The target is Translation machinery-associated protein 16 from Saccharomycetales.

Target sequence: MPIGKSLRKVTKNISKSKSAIHPKGRKFKQLTRASLREKKIAAKKELRSEQKQNDLLIVAFFQDSILETSRLDTKIFTIDDMKAFIETFIARDDQELQDLKDSRRPGRPASNKQMLLEARREQECGFYSAGWSVPDLTNEENVQRLRAWEGSFGGVTSLKFVSVSEKSQ

Starting minibinder sequence: SEESEREKQRRIREYKREIIEDSKPRVEEYRRSSDPEEKLDLLRKLARFIRRQLYKVKEKNPDITEEDIEDLEDKIFEEIDKLLQ

Here is the predicted structure of the unmutated complex.
Amino acid sequence: MPIGKSLRKVTKNISKSKSAIHPKGRKFKQLTRASLREKKIAAKKELRSEQKQNDLLIVAFFQDSILETSRLDTKIFTIDDMKAFIETFIARDDQELQDLKDSRRPGRPASNKQMLLEARREQECGFYSAGWSVPDLTNEENVQRLRAWEGSFGGVTSLKFVSVSEKSQ
Amino acid sequence: SEESEREKQRRIREYKREIIEDSKPRVEEYRRSSDPEEKLDLLRKLARFIRRQLYKVKEKNPDITEEDIEDLEDKIFEEIDKLLQ
Repeated sequence: MPIGKSLRKVTKNISKSKSAIHPKGRKFKQLTRASLREKKIAAKKELRSEQKQNDLLIVAFFQDSILETSRLDTKIFTIDDMKAFIETFIARDDQELQDLKDSRRPGRPASNKQMLLEARREQECGFYSAGWSVPDLTNEENVQRLRAWEGSFGGVTSLKFVSVSEKSQ
Repeated sequence: SEESEREKQRRIREYKREIIEDSKPRVEEYRRSSDPEEKLDLLRKLARFIRRQLYKVKEKNPDITEEDIEDLEDKIFEEIDKLLQ
């Protein structure tokens, strides 16, 4: 990271953190079409097994979004604001996905990392299409609670959640 | 009642020192890590911690504006970035 700008860079609402999402137990020996299908299936199973850890990622992202300095005087947000936050969150790995696709040699199957990120994006698009349970930013008290949240799972139970989808208004 | 500008700036300087001091355990965790992905996650958590403290400062001090908080954030980030090197 460049000296003197590390914290500013991570606050630009483009999350690159992968510490909670690590590809696990990958075998990268033989690349056949059956092997690619097995890798895709394994990536989806790994994603499901990590679901509890991943549930906090969008809550932390919502907190980051409303802690942005230019938004500190905003007491409530609209449904359209929440939709924009969800869409930004879903797209957070798109540059990495493109880089992985661009670096792949012709004729070689997708890496385990690419498959994991693609599976996660697909799953999250499904959540959004069906109605994703996210912190309610239309309630002033809830916005205050989310801004004060310390990142713990226990603290999430005090937050109010609402379902937001592509068609919400 | 209005406070003098000197008193407001004194409080801001005290908050800056307090937030930097409270950030040091997270700075040490970052410096102990050798895993680039872990370091990025720690950096994000540190930034989030600092911004939570800035929100609390603004909530406690009606005379401190968004512009004051932005300036305070810049100064804290600059100092903490030096400690992270």

Every structure and every shift in binding described here is a computed prediction, not a measurement.

The first trial makes the change Y55W in the binder's second helix, and the design ranks higher than the start. The tyrosine lies against target L67, L72 and R147. Tryptophan keeps these neighbors and also reaches A148, so its larger ring probably covers this partly nonpolar patch more fully. Elsewhere, binder R44 meets target V10 and binder R52 meets target R147, while binder D81 parts from target S6. Y55W is carried forward.

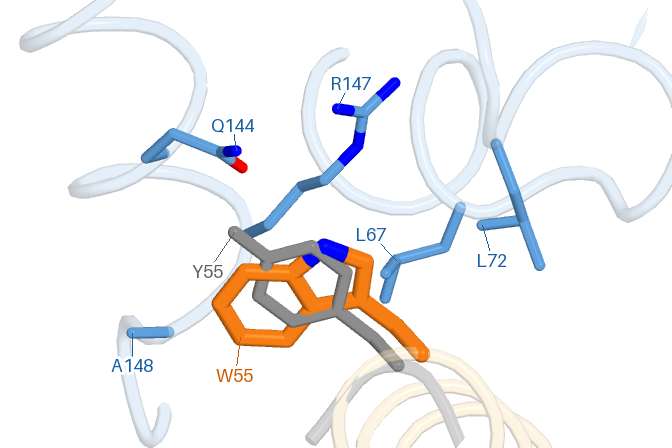
Y55W beside target L67, L72, Q144, R147 and A148, with the old side chain in gray, the new one in orange and target residues in blue. These views use one predicted model apiece and draw its polar contacts as dashes; the text goes by what most predictions agree on, which may be fewer bonds.

R52P, a turn away on the same helix, is predicted to weaken binding greatly. The arginine rests against target R147, A148 and E150, but with proline the binder cannot be placed reliably on the target. Proline removes the long, positive side chain and cannot donate the backbone hydrogen bond a helix needs, and either loss could be responsible. R52 stays.

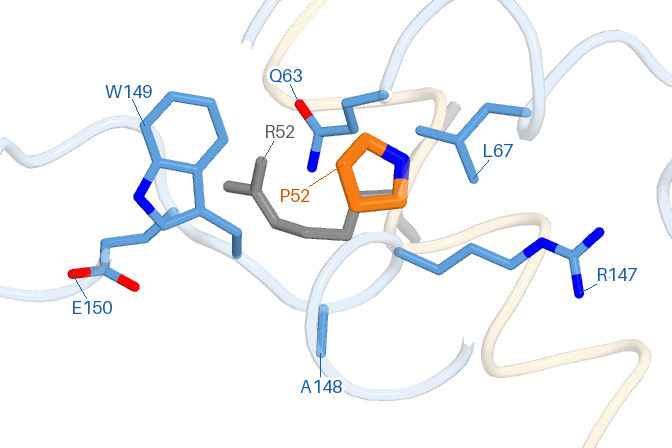
R52P with target Q63, L67, R147, A148, W149 and E150.

In the third helix, D74E leaves the ranking about where it was. The aspartate forms a salt bridge with target R8, whereas the longer glutamate only grazes that residue. Binder D81 also regains its contact with target S6. The bridge from position 74 may be dispensable, perhaps because binder E73 can pair with the same arginine. The change is not kept.

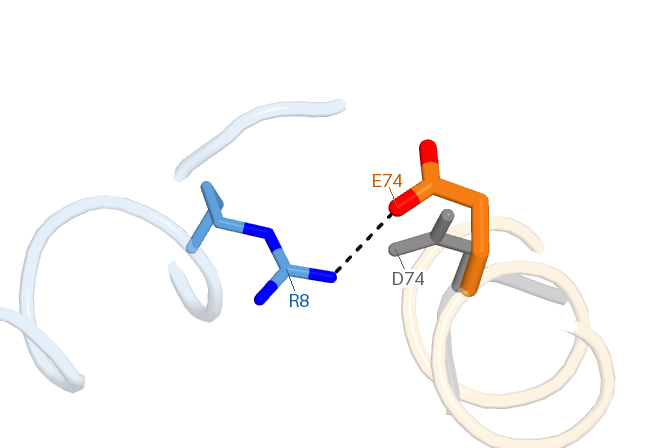
D74E and target R8.

The next trial, F77R, makes the design less likely to bind, by the model. From the third helix, the phenylalanine nestles among target L7, R8 and T11. Arginine finds no lasting partner, the binder shifts, and contacts are lost from binder L43 to target S6 and V10 and from binder L46 to target L7. A flat, nonpolar ring seems to suit this spot better than a flexible positive group beside target R8. F77 is retained.

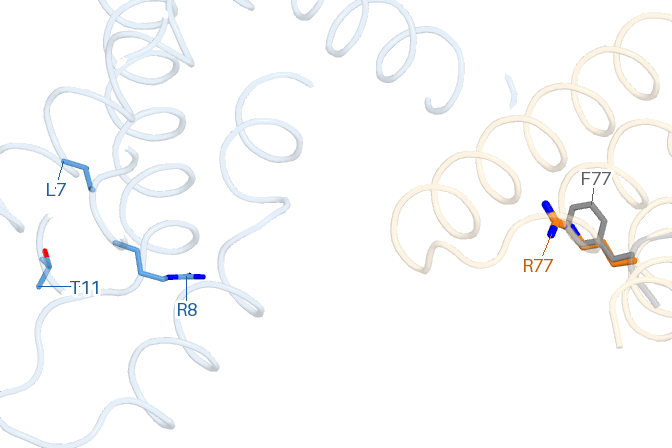
F77R among target L7, R8 and T11.

E38K reverses a charge in the second helix and ranks lower than the best design so far. Neither glutamate nor lysine holds a steady contact with the target. Binder R44 loses touch with target V10, and binder D81 with target G4, but nothing at position 38 itself explains the drop. A longer-range effect of charge is possible. The glutamate stays.

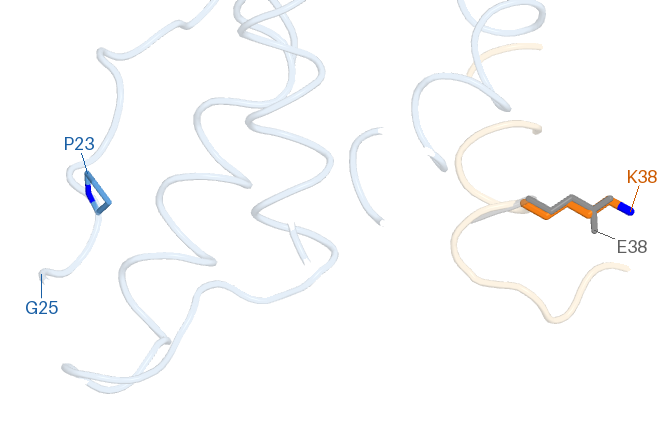
E38K with target P23 and G25.

Further along the second helix, E59H is expected to reduce affinity sharply. Both the glutamate and the histidine only brush target Q144, and target S6 simply trades a contact with binder L43 for one with binder D81. These small differences do not account for so large a drop. The change is discarded.

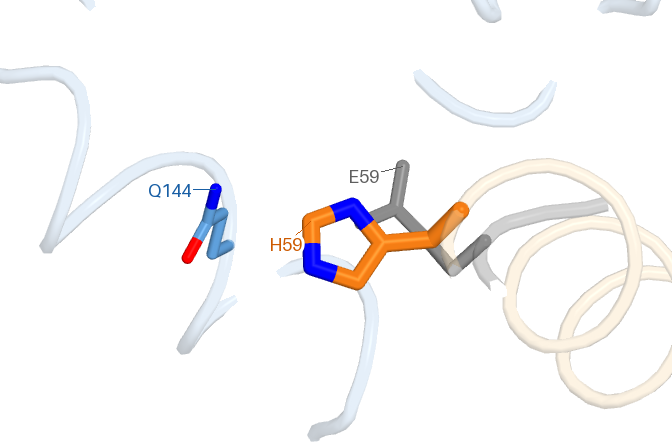
E59H and target Q144.

With E70D, in the third helix, the design ranks far lower. The glutamate leans on target T69. Aspartate has the same charge but is one methylene shorter and hardly reaches the threonine, and the hydrogen bond from binder E73 to T69 disappears too. This suggests that reach matters here, and shows how a conservative change can disturb a neighbor's interaction. E70D is set aside.

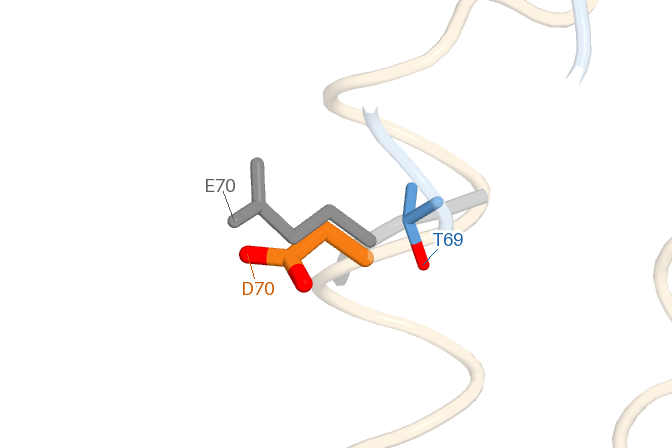
E70D and target T69.

D81E lengthens an acidic side chain in the third helix, and the model finds this design much less likely to bind. The aspartate sits against target G4 and hydrogen-bonds to the backbone of K5 and L7, where a target helix begins. A short carboxylate is well suited to the exposed backbone NH groups at such a site. With glutamate, no trustworthy arrangement of the complex emerges. The extra length may be hard to accommodate in this particular design, though there are no new contacts to confirm that. D81 stays.

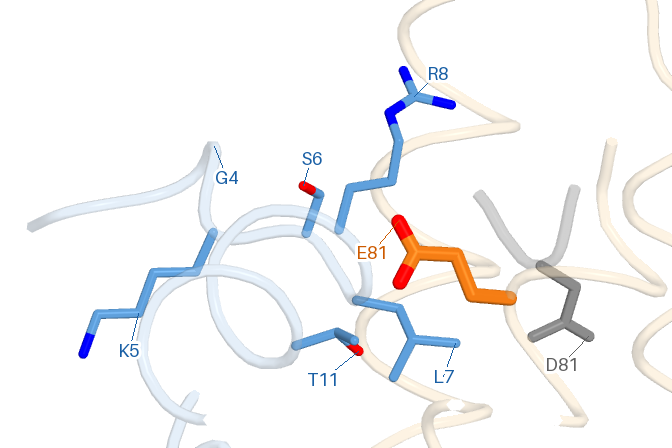
D81E with target G4, K5, S6, L7, R8 and T11.

Back in the second helix, R48K is predicted to weaken binding. The arginine lies against target Q63 and forms a salt bridge with D64. Lysine keeps both interactions and adds hydrogen bonds to Q63 and the backbone of A60. Binder R52 gains target L67 and a salt bridge with E150 but loses A148, binder E59 hydrogen-bonds to target Q144, and binder K58 loses target L72. The contacts do not readily explain the result, although arginine's broad charged group may fit better. R48 is retained.

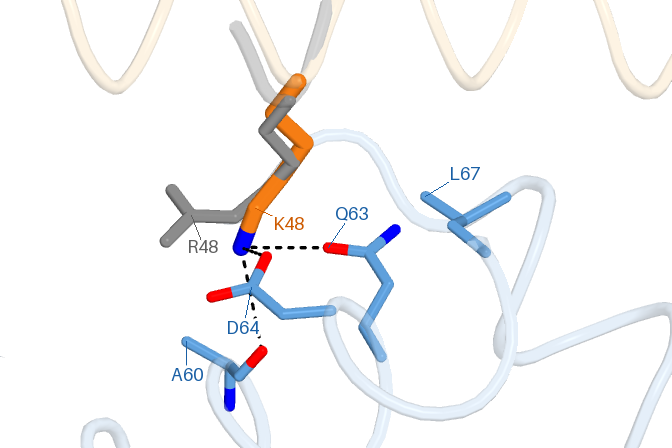
R48K beside target A60, Q63, D64 and L67.

The charge reversal R52E ranks far below the best design so far. Where arginine lies along target R147, A148 and E150, glutamate leaves the binder without a dependable placement. Repulsion from target E150 is a plausible cause. Taken with the proline trial, this suggests that the arginine side chain itself contributes, beyond being compatible with a helix. It stays in place.

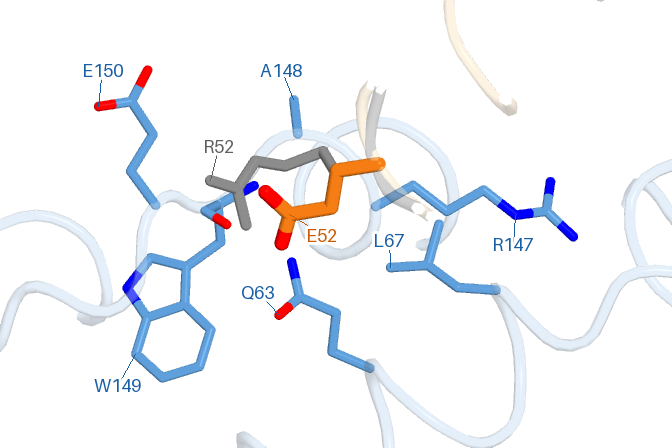
R52E laid onto the earlier design's pose, with target Q63, L67, R147, A148, W149 and E150.

E38H, another change at position 38, is expected to reduce affinity. Histidine, like glutamate, makes no persistent contact with the target, so the interface offers no explanation. Both histidine and lysine remove a negative charge, which might matter to the binder's own helix or to its attraction to basic parts of the target. The change is dropped.

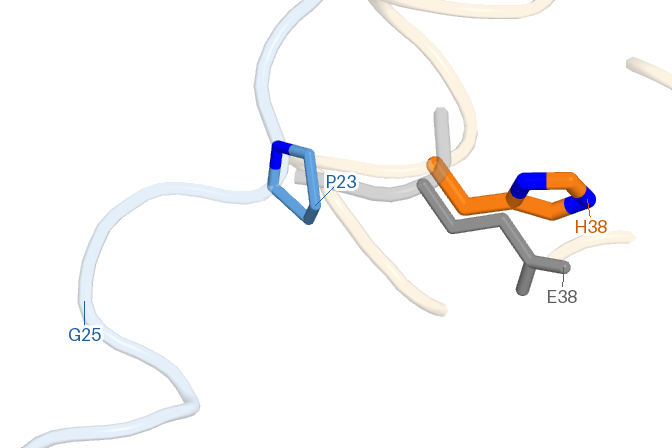
E38H with target P23 and G25.

The trial of E66L, in the third helix, gives a design predicted to bind more strongly. The glutamate touches target S70 but also puts its negative charge close to target D73. Leucine rests against D73 with no such conflict, so relief of repulsion is a likely reason. The gain comes even though binder K58 loses its contact with target L72 and binder E70 loosens from target T69. E66L joins Y55W in the best design so far.

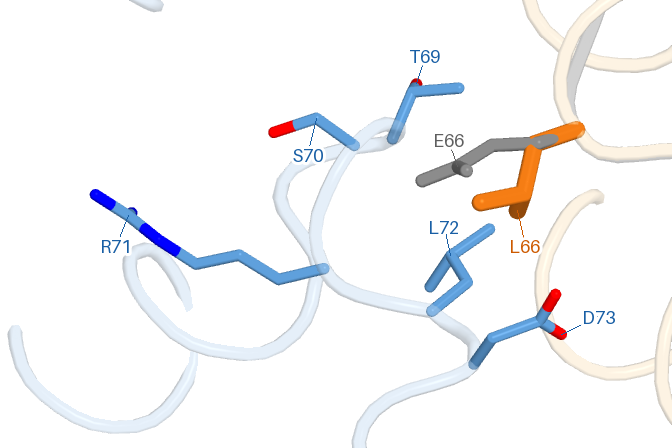
E66L beside target T69, S70, R71, L72 and D73.

One turn along, E70K is expected to enhance affinity. In the current design the glutamate only skims target T69, and lysine restores a full contact. Binder D81 also gains a contact with target K5. There are apparent costs, as the lysine comes near the like charge of target R8 and binder R51 loses its salt bridge with target E68. Read alongside E70D, the result suggests that reaching T69 matters more here than carrying a negative charge. E70K is carried forward.

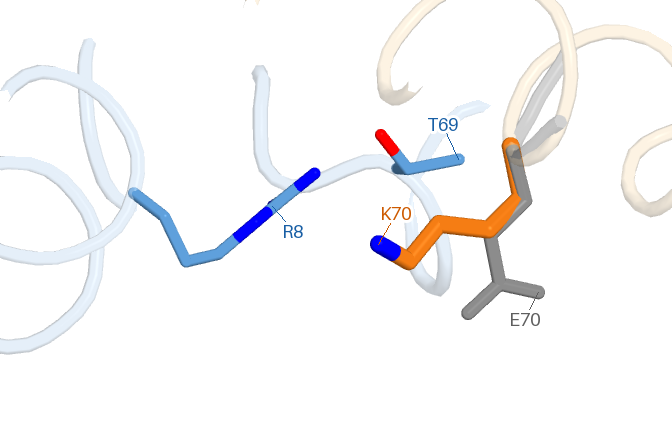
E70K with target R8 and T69.

E38D shortens the acid at position 38 and leaves predicted binding essentially unchanged. The glutamate now makes glancing contact with target K18, which aspartate does not maintain. Since aspartate is tolerated while lysine and histidine ranked lower in an earlier design, charge may count for more than shape at this position. The best design so far keeps E38.

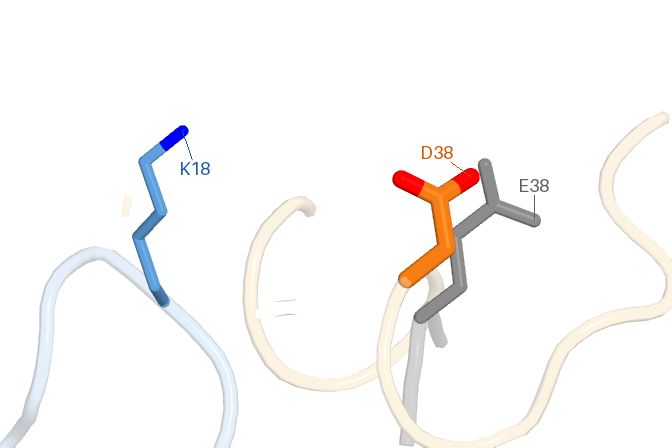
E38D and target K18.

D81E is tried again, now alongside E66L and E70K, and ranks about level with the best design so far. Here the aspartate contacts target G4, K5 and S6 and hydrogen-bonds to the backbone of S6 and L7. Glutamate keeps G4 and hydrogen-bonds to S6 in place of those backbone bonds, while binder R44 picks up target I14. The same change ranked far lower before, so its effect appears to depend on the rest of the binder, in a way the contacts do not reveal. It is not adopted.

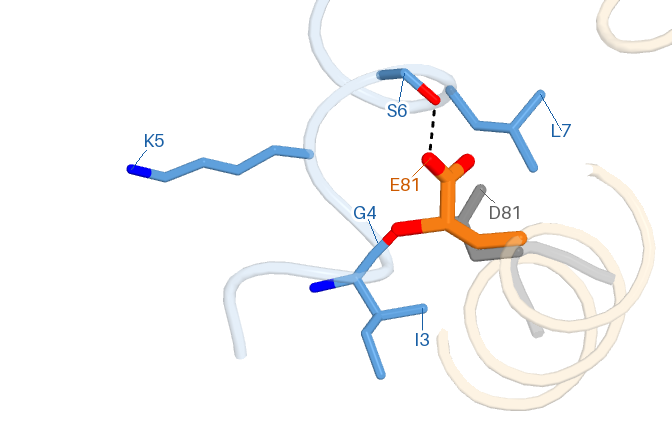
D81E with target I3, G4, K5, S6 and L7.

R48D puts an acid in the second helix and, by the model, makes binding far less likely. The arginine touches target Q63 and pairs with D64, whereas the aspartate variant has no credible docked position. A short, negative side chain probably both forfeits the salt bridge and repels D64. That fits the milder drop with lysine, which preserves the charge. R48 remains.

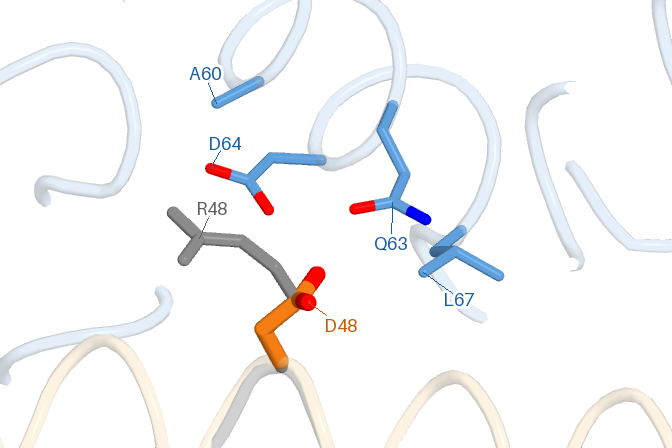
R48D laid onto the earlier design's pose, with target A60, Q63, D64 and L67.

L43A, also in the second helix, makes little difference to expected affinity. The leucine touches target V10, and alanine keeps that contact while adding M1. Binder E73 settles against target R8, but binder L46 leaves target L7, and binder D81 loses its contact with target K5 and its hydrogen bond to the backbone of S6. The gains and losses may offset each other, and leucine's bulk seems unnecessary here. The change is not kept.

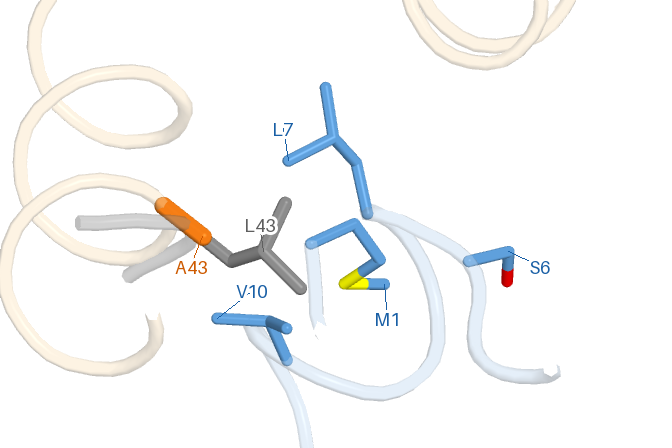
L43A among target M1, S6, L7 and V10.

The best design overall combines Y55W, E66L and E70K. It ranks far higher than the start, and its interface is predicted with confidence.

Final sequence: SEESEREKQRRIREYKREIIEDSKPRVEEYRRSSDPEEKLDLLRKLARFIRRQLWKVKEKNPDITLEDIKDLEDKIFEEIDKLLQ

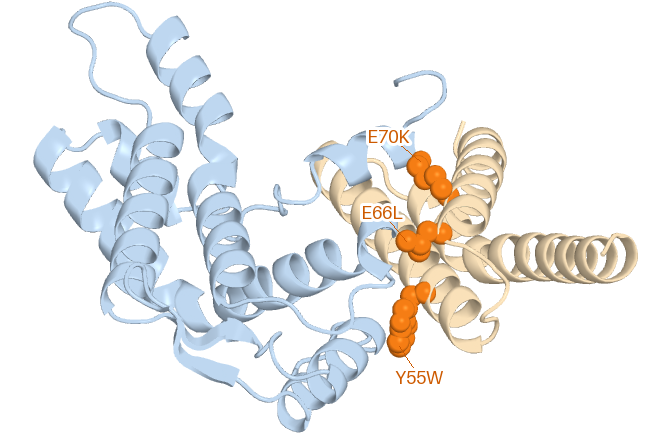
The whole final complex, with the target in pale blue, the binder in pale orange and the side chains changed by Y55W, E66L and E70K as orange spheres.

The predictions favor a binder that presents an aromatic side chain from each of its second and third helices. At position 55, tryptophan is preferred to tyrosine, covering target L67, L72, R147 and A148 and, in the final design, hydrogen-bonding to Q144. At position 77, phenylalanine fits against target L7, R8 and T11, while binder L46, I80 and L84 add nonpolar contacts around L7.

Around these, the model favors arginine at 48 to pair with target D64, and arginine at 52 to lie along target R147, A148 and E150. Position 66 does better with uncharged leucine beside target D73, and position 70 with a long side chain, such as lysine, that reaches target T69. Aspartate is the safer choice at 81, where it meets the backbone at the start of a target helix. Acids at 38 and 59 also appear worth keeping despite little direct contact, while alanine at 43 and glutamate at 74 are tolerated without benefit.

The predictions argue against acids at 48 and 52, proline at 52, arginine at 77, histidine at 59, lysine or histidine at 38, and a shorter side chain at 70. They also caution that preserving a charge or adding hydrogen bonds, as lysine does at 48, is no guarantee of preserving predicted affinity.